The target is a Mur ligase C-terminal domain-containing protein from a Flavobacteriales bacterium.

Target sequence: MRATIQSIEKALDNKLVSARKENLQRLADIEHRLEFVATVDGVEYINDAKSTDVNSTWYSLDCLEGPVIWIASSCQFEEDYALLKEVDISNVKALIVLGEAKDEFVRRFDGRIELVTKVNTLTEAVSHAMIGSDKGDMVLFSPACSDYQNFRHYKEAGQQFRKAVREVQLINR

Starting minibinder sequence: MSERVRELAERLIELLQEAMRKFGVNFNLAIYPIRKVVDKPKKLKFALELLLTQVERDYDPEDFREVIEAIEELIEQVEAEM

Predicted structure:
Amino acid sequence: MRATIQSIEKALDNKLVSARKENLQRLADIEHRLEFVATVDGVEYINDAKSTDVNSTWYSLDCLEGPVIWIASSCQFEEDYALLKEVDISNVKALIVLGEAKDEFVRRFDGRIELVTKVNTLTEAVSHAMIGSDKGDMVLFSPACSDYQNFRHYKEAGQQFRKAVREVQLINR
Amino acid sequence: MSERVRELAERLIELLQEAMRKFGVNFNLAIYPIRKVVDKPKKLKFALELLLTQVERDYDPEDFREVIEAIEELIEQVEAEM
């Protein structure tokens, strides 16, 4: 009974993730949802600013096959951070975190991502992503967070990501 | 890049690895790009300036003085060879 209950709880969590994946696929055709921004020196930059919860970001990560440099935001949501331990990050090469709960966000991965840094702005995040990336990598901005303390609106965050990407295009001349 | 730039880069990497052990901080996303771009002066300088800004902002200068000095010395050497 004890092990069976734990197995059932995990199976229910997996069903919820699958149902959310189907719903998010229908939303992937909108602005700031897995939106291609640019290729810079063989690295694709993808704007997913509209993914403002952990499940939305999980769907986005699952859609990408190559090595991913994940730029995440952090916020003070207790339940969302419990889900971070369950996110499949097997394709995540590096994690770059901004926001007010950076330390707590990183701790939820228990060191499963070796290349990690904490930043204060999207410009800084994209700069780290650019110098840390290799040809064939993808840089994904996917906040996993509904708290916009660094931004007034997810659209503003997405626009700032696009601007930061244009700035690193100039450096690669 | 010259052998001097490579020597200074390796010294900086060693200091970063020592700081990781001593203070429990993670510099792997700083070390990786330095090794990758050591022979690309423009990108190396950019990576070093980004790291210097981060270190000066986020850590106690007394604890990280040798790291800061090593970064600054390497930036100066790269600039001299550009």

Every structure and outcome described here is a computed prediction about the interface, and none is a laboratory measurement.

The first step makes K43I and F46K together in the binder's third helix, and the result is expected to be a stronger binder than the starting design. Lys43 forms a salt bridge with the target's Asp41, whereas Ile43 rests against the target's Met130. Phe46 lies across the target's Ser127, Met130, Ile131 and Ile171, while Lys46 only grazes Ser127 and Ile131. Nonpolar contact with Met130 thus passes from one position to the other, though neither substitution can be credited alone. Both are carried forward.

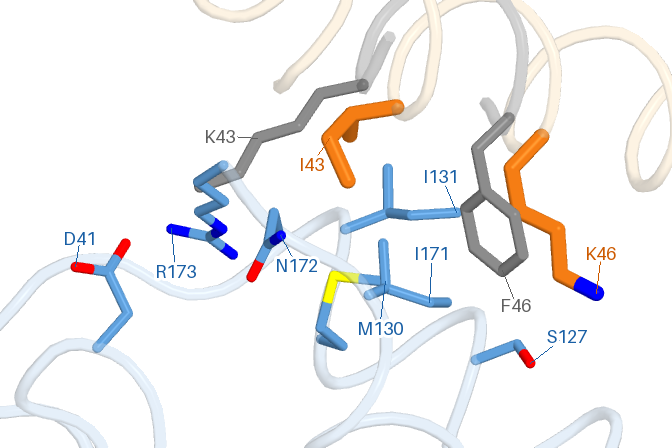
K43I and F46K, with old side chains in gray, new ones in orange and target residues, including Asp41, Met130 and Ile131, in blue. Each close-up shows one of several predicted models, with close polar atoms joined by dashes; the text counts only contacts that most of the models share.

I43L, made on this new background, is computed to be strongly unfavorable. Ile43 touches the target's Met130, but with leucine there the binder cannot be placed reliably. The two side chains have the same size and similar hydrophobicity, so the difference may lie in where they branch.

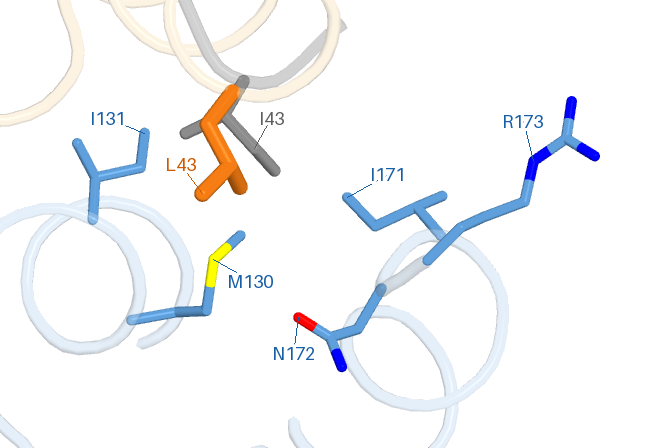
I43L near the target's Met130, Ile131 and Ile171.

With L29E, in the second helix, the design is expected to be a much weaker binder. Leu29 sits against the target's Ile96, Leu115, Val116 and Thr117, and the glutamate variant has no dependable docked structure. Burying a carboxylate against this largely nonpolar strand surface would probably cost hydration with little in return.

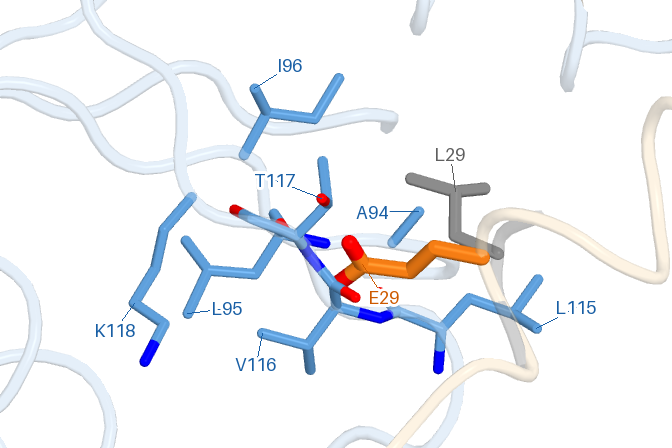
L29E laid onto the earlier design's pose, with the target's Ile96, Leu115, Val116 and Thr117.

The next step, K42W in the third helix, is computed to be highly unfavorable. Lys42 has no persistent partner on the target, yet tryptophan leaves the binder's placement uncertain. The contacts do not explain this result.

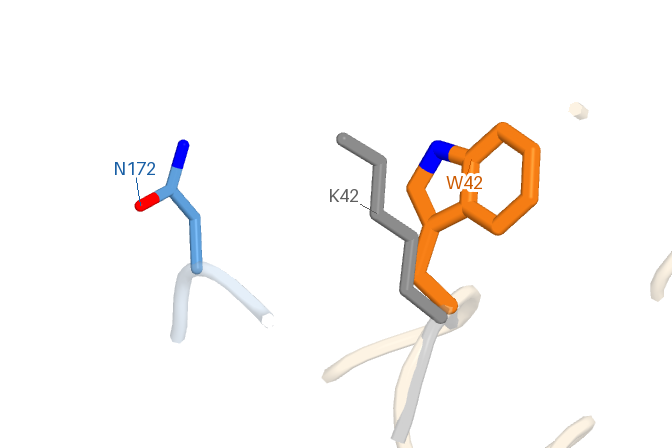
K42W laid onto the earlier design's pose, beside the target's Asn172.

N28H is expected to give a far weaker binder than the best design so far. In the second helix, Asn28 hydrogen bonds to the backbone of the target's Glu114 and leans on Glu114 and Leu115. No trustworthy complex is predicted with histidine, whose larger ring may be unable to meet that backbone as the compact amide does.

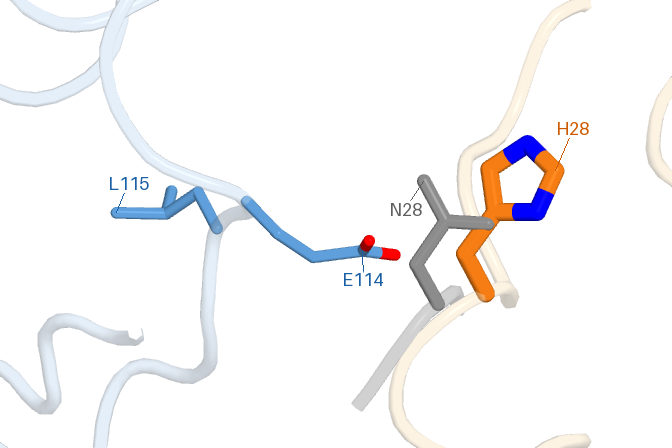
N28H beside the target's Glu114 and Leu115.

Shortening a third-helix side chain with Q54A is computed to be very unfavorable. Gln54 hydrogen bonds to the target's Thr117 and to the backbone of Lys118. Alanine's methyl group can make neither bond, and the variant lacks a well-defined binding position, which suggests that these polar links help hold the helix against the target's strand.

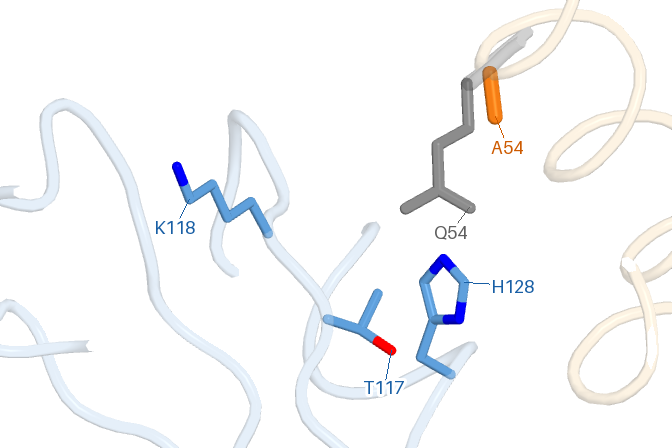
Q54A with the target's Thr117, Lys118 and His128.

The L29F variant is expected to be a much weaker binder than the best design so far. Phe29 keeps the contacts of Leu29 with the target's Ile96, Leu115, Val116 and Thr117, and extends to Ala94. The binder's Lys36 also gains a hydrogen bond to the backbone of the target's Ile131. However, the binder's Asn28 loses its bond to the target's Glu114 backbone, and its Tyr32 leaves the target's Lys93. In this setting the ring may fit only at its neighbors' expense, so Leu29 stays.

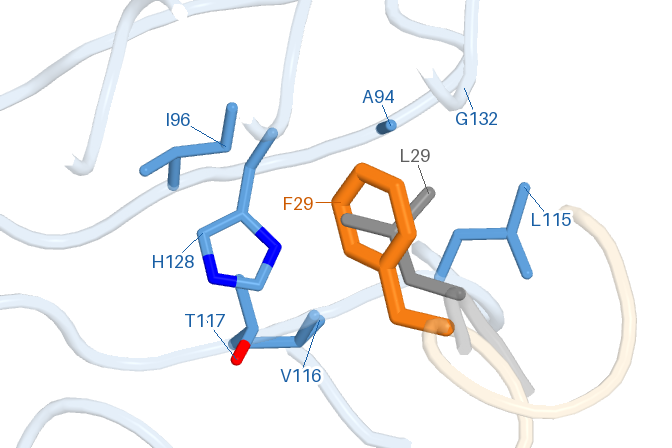
L29F among the target's Ala94, Ile96, Leu115, Val116 and Thr117.

P33V, one turn along the second helix, is computed to be unfavorable. Pro33 touches the target's Ile131 and Gly132, while valine reaches only Ile131. The binder's Lys36 gains the bond to the Ile131 backbone, but its Leu29 parts from the target's Ile96 and its Ala47 from Ile131. The short, β-branched valine may seat the helix less snugly.

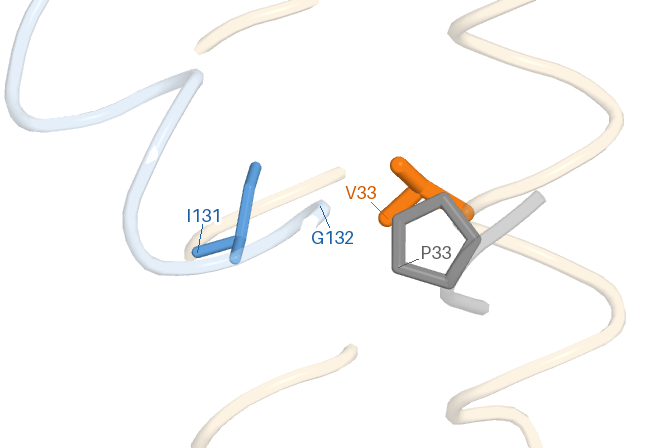
P33V against the target's Ile131 and Gly132.

A far weaker binder is expected from R57L. Arg57, in the third helix, lies along the target's Asn120 and forms a salt bridge with its Glu124. With leucine, the prediction no longer settles on a credible complex. An uncharged, shorter side chain cannot pair with the glutamate and is probably ill suited to this polar part of the site.

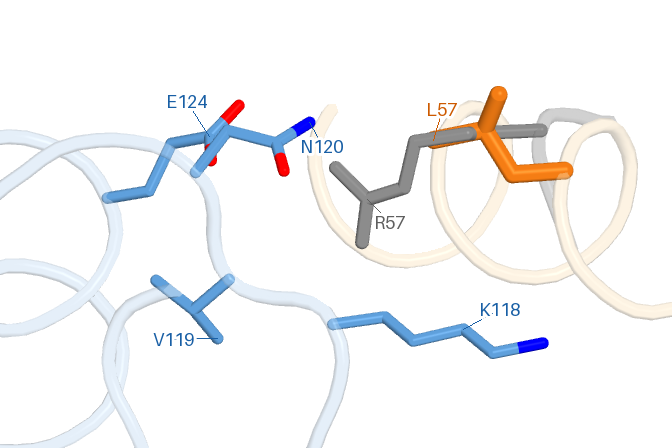
R57L near the target's Asn120 and Glu124.

The charge reversal K36D is computed to be strongly unfavorable. From the second helix, Lys36 hydrogen bonds to the backbone of the target's Ser133 and forms a salt bridge with Asp134. The aspartate variant cannot be docked with any certainty. It removes a hydrogen-bond donor and would bring a negative charge toward Asp134, both plausible reasons for the loss.

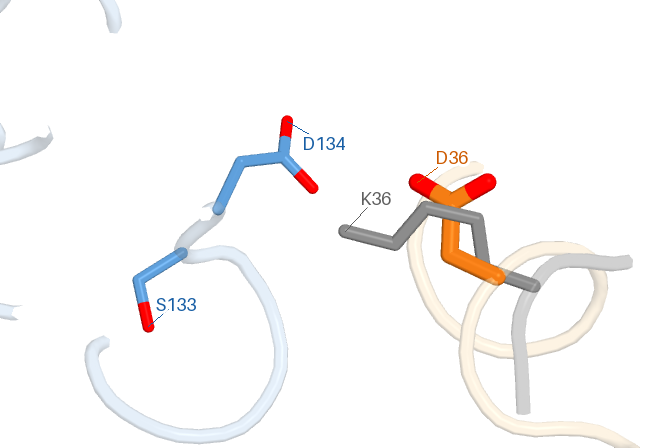
K36D beside the target's Ser133 and Asp134.

Combining K36M with A47G produces what is expected to be a much weaker binder. Methionine has roughly the length of lysine but lacks the amino group that engages the target's Ser133 and Asp134. Glycine removes the methyl group that Ala47 sets against the target's Ile131, and it also tends to loosen helices. The complex becomes poorly defined, and either substitution, or both, could be responsible.

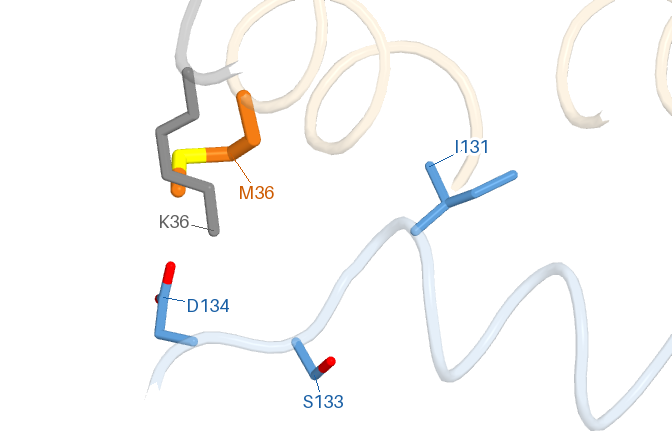
K36M with the target's Ile131, Ser133 and Asp134.

K40Q and I43K, made together, are computed to be highly unfavorable. The binder's Lys40 lies in a loop and has no lasting target contact, while Ile43 rests on the target's Met130. No reliable arrangement emerges for the variant. Restoring Lys43 without Phe46 may leave Met130 with no good nonpolar partner, but an effect of Gln40 cannot be excluded.

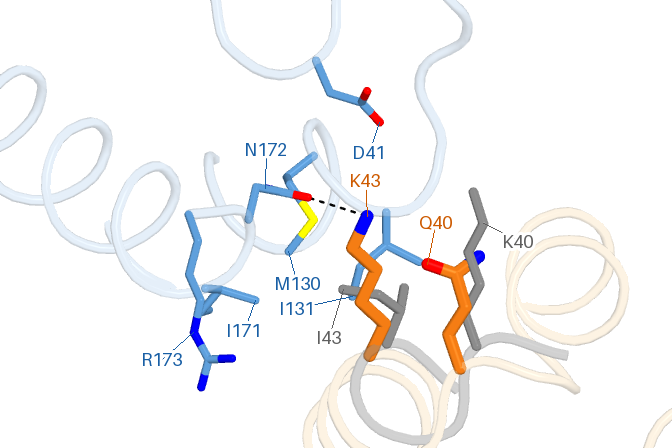
K40Q and I43K, with the target's Asp41, Met130 and Ile131.

K36W is expected to make the design a far weaker binder. The bonds from Lys36 to the target's Ser133 backbone and Asp134 give way to an uncertain placement of the whole binder. Tryptophan is bulky and neutral, and like aspartate and methionine it lacks the long-reaching positive charge that this target loop appears to prefer.

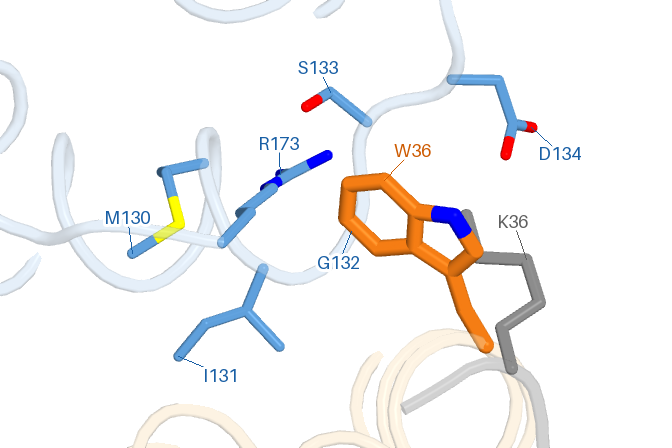
K36W laid onto the earlier design's pose, near the target's Ile131, Gly132, Ser133 and Asp134.

The substitution P33L is computed to be favorable. Like valine, Leu33 touches the target's Ile131 without keeping proline's contact with Gly132. Here, though, the binder's Tyr32 and Lys36 both close onto Gly132, and Lys36 adds a hydrogen bond to the Ile131 backbone. In exchange, Tyr32 loses its contact with the target's Lys93 and its bond to Asp134, and Leu29 leaves the target's Ile96. Removing proline cannot be the whole explanation, given the valine result; leucine's longer reach and greater preference for helices may be what counts. Leu33 joins Ile43 and Lys46 in the best design so far.

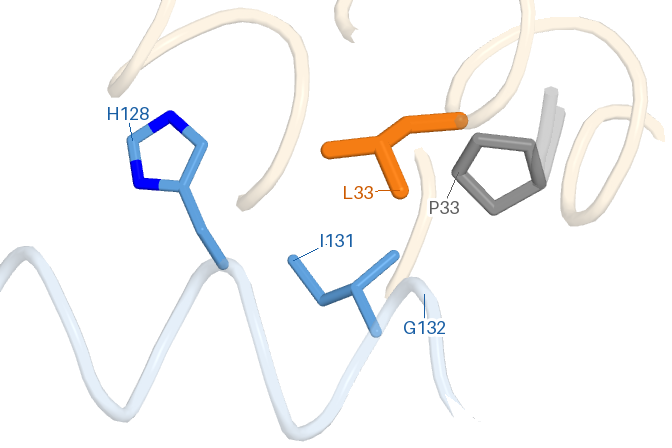
P33L near the target's His128, Ile131 and Gly132.

On this background, L29I is expected to yield a much weaker binder. Leu29 lies against the target's Leu115, Val116 and Thr117, whereas Ile29 merely brushes Val116 and Thr117. The binder's Tyr32 loses the target's Gly132, and its Gln54 loses the bond to Thr117. New contacts from the binder's Lys42, Ile43 and Ala47, to the target's Arg173 backbone, Met130 and Ile131 respectively, apparently do not compensate. Branching close to the backbone probably keeps isoleucine from filling this site.

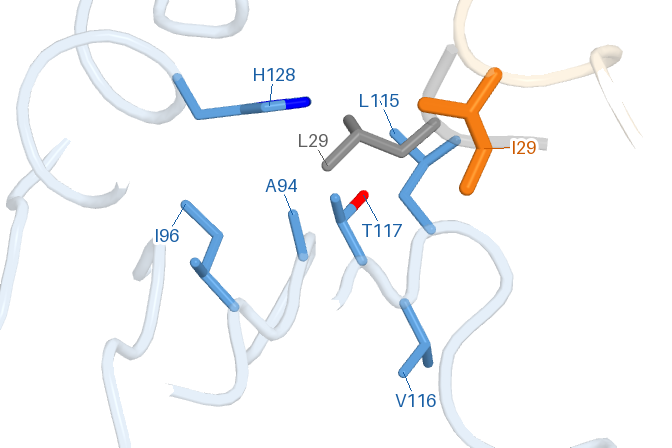
L29I facing the target's Leu115, Val116 and Thr117.

L29F, tried again with Leu33 in place, is expected to give a stronger binder. Phe29 retains the target's Leu115, Val116 and Thr117 and adds Ala94, Ile96 and His128, bridging the strands and the adjacent helix. The binder's Tyr32 gains a hydrogen bond to the target's Gly132 backbone, and its Ala47 regains Ile131. This variant differs from the earlier L29F variant only at position 33, so the ring's predicted benefit depends on that neighbor. Leu33 may position the helix so that the ring has room. Phe29 is carried forward.

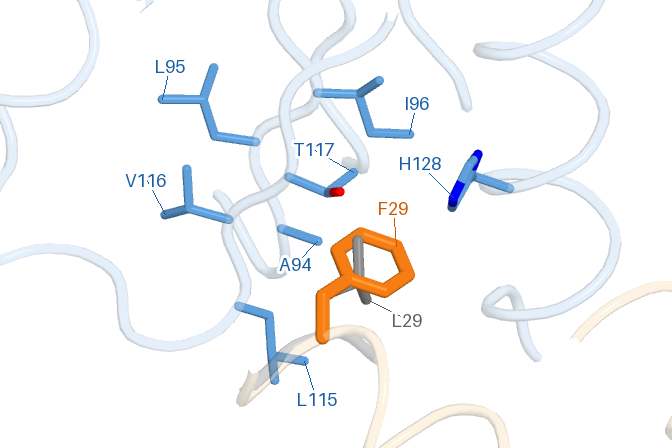
L29F with the target's Ala94, Ile96, Leu115, Val116, Thr117 and His128.

A47R is computed to be very unfavorable. Ala47 fits against the target's Ile131, and with arginine the binder finds no convincing position. A long, charged side chain probably cannot be accommodated where the third helix approaches this nonpolar residue so closely, and alanine is retained.

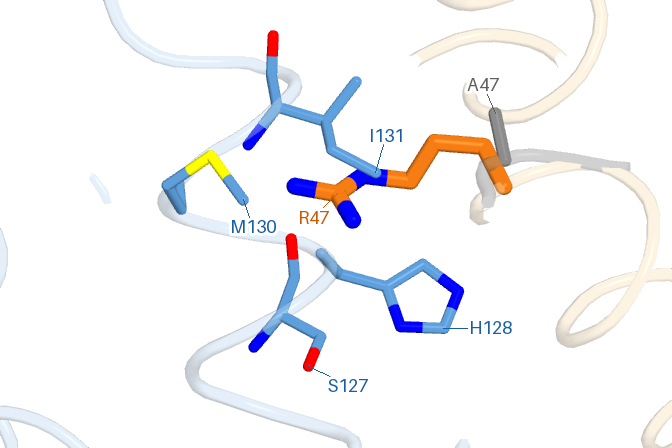
A47R laid onto the earlier design's pose, with the target's Ser127, His128, Met130 and Ile131.

The best design overall carries L29F, P33L, K43I and F46K. It is expected to be a far stronger binder than the starting design, and its interface is predicted with confidence.

Final minibinder sequence: MSERVRELAERLIELLQEAMRKFGVNFNFAIYLIRKVVDKPKILKKALELLLTQVERDYDPEDFREVIEAIEELIEQVEAEM

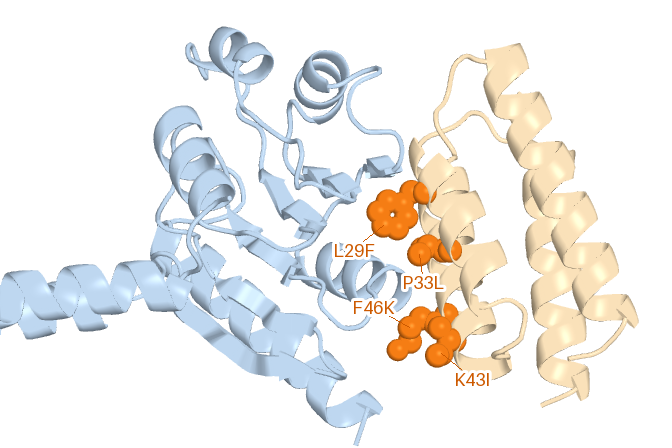
The final complex, with the target in pale blue, the binder in pale orange and the side chains that differ from the start as orange spheres.

For this target, the predictions favor closely fitted nonpolar contacts bordered by specific polar bonds. The binder's position 29 is best served by phenylalanine, spread over the target's Ala94, Ile96, Leu115 to Thr117 and His128, provided that leucine occupies position 33. The target's Ile131 is the other nonpolar focus, surrounded in the final model by the binder's Leu33, Val37, Ile43, Lys46 and Ala47, while the binder's Leu50 covers the target's Ser127 and His128. Isoleucine at position 43 is favored in combination with Lys46, and position 47 appears to need a small side chain such as alanine.

Among the polar positions, the predictions favor lysine at 36 for the target's Asp134 and nearby backbone, glutamine at 54 for its Thr117, Lys118 backbone and His128, and arginine at 57 for its Glu124. They also prefer asparagine to histidine at 28, beside the target's Glu114. Tyr32, never itself substituted, hydrogen bonds to the target's Lys93 and Gly132 backbone in the final model. The predictions argue against removing the charges at 36 and 57 or the amide at 54, and against glutamate at 29, tryptophan at 42 and arginine at 47. Hydrophobicity alone is not enough, since isoleucine at 29, valine at 33 and leucine at 43 are all computed to be unfavorable, as is phenylalanine at 29 while proline remains at 33.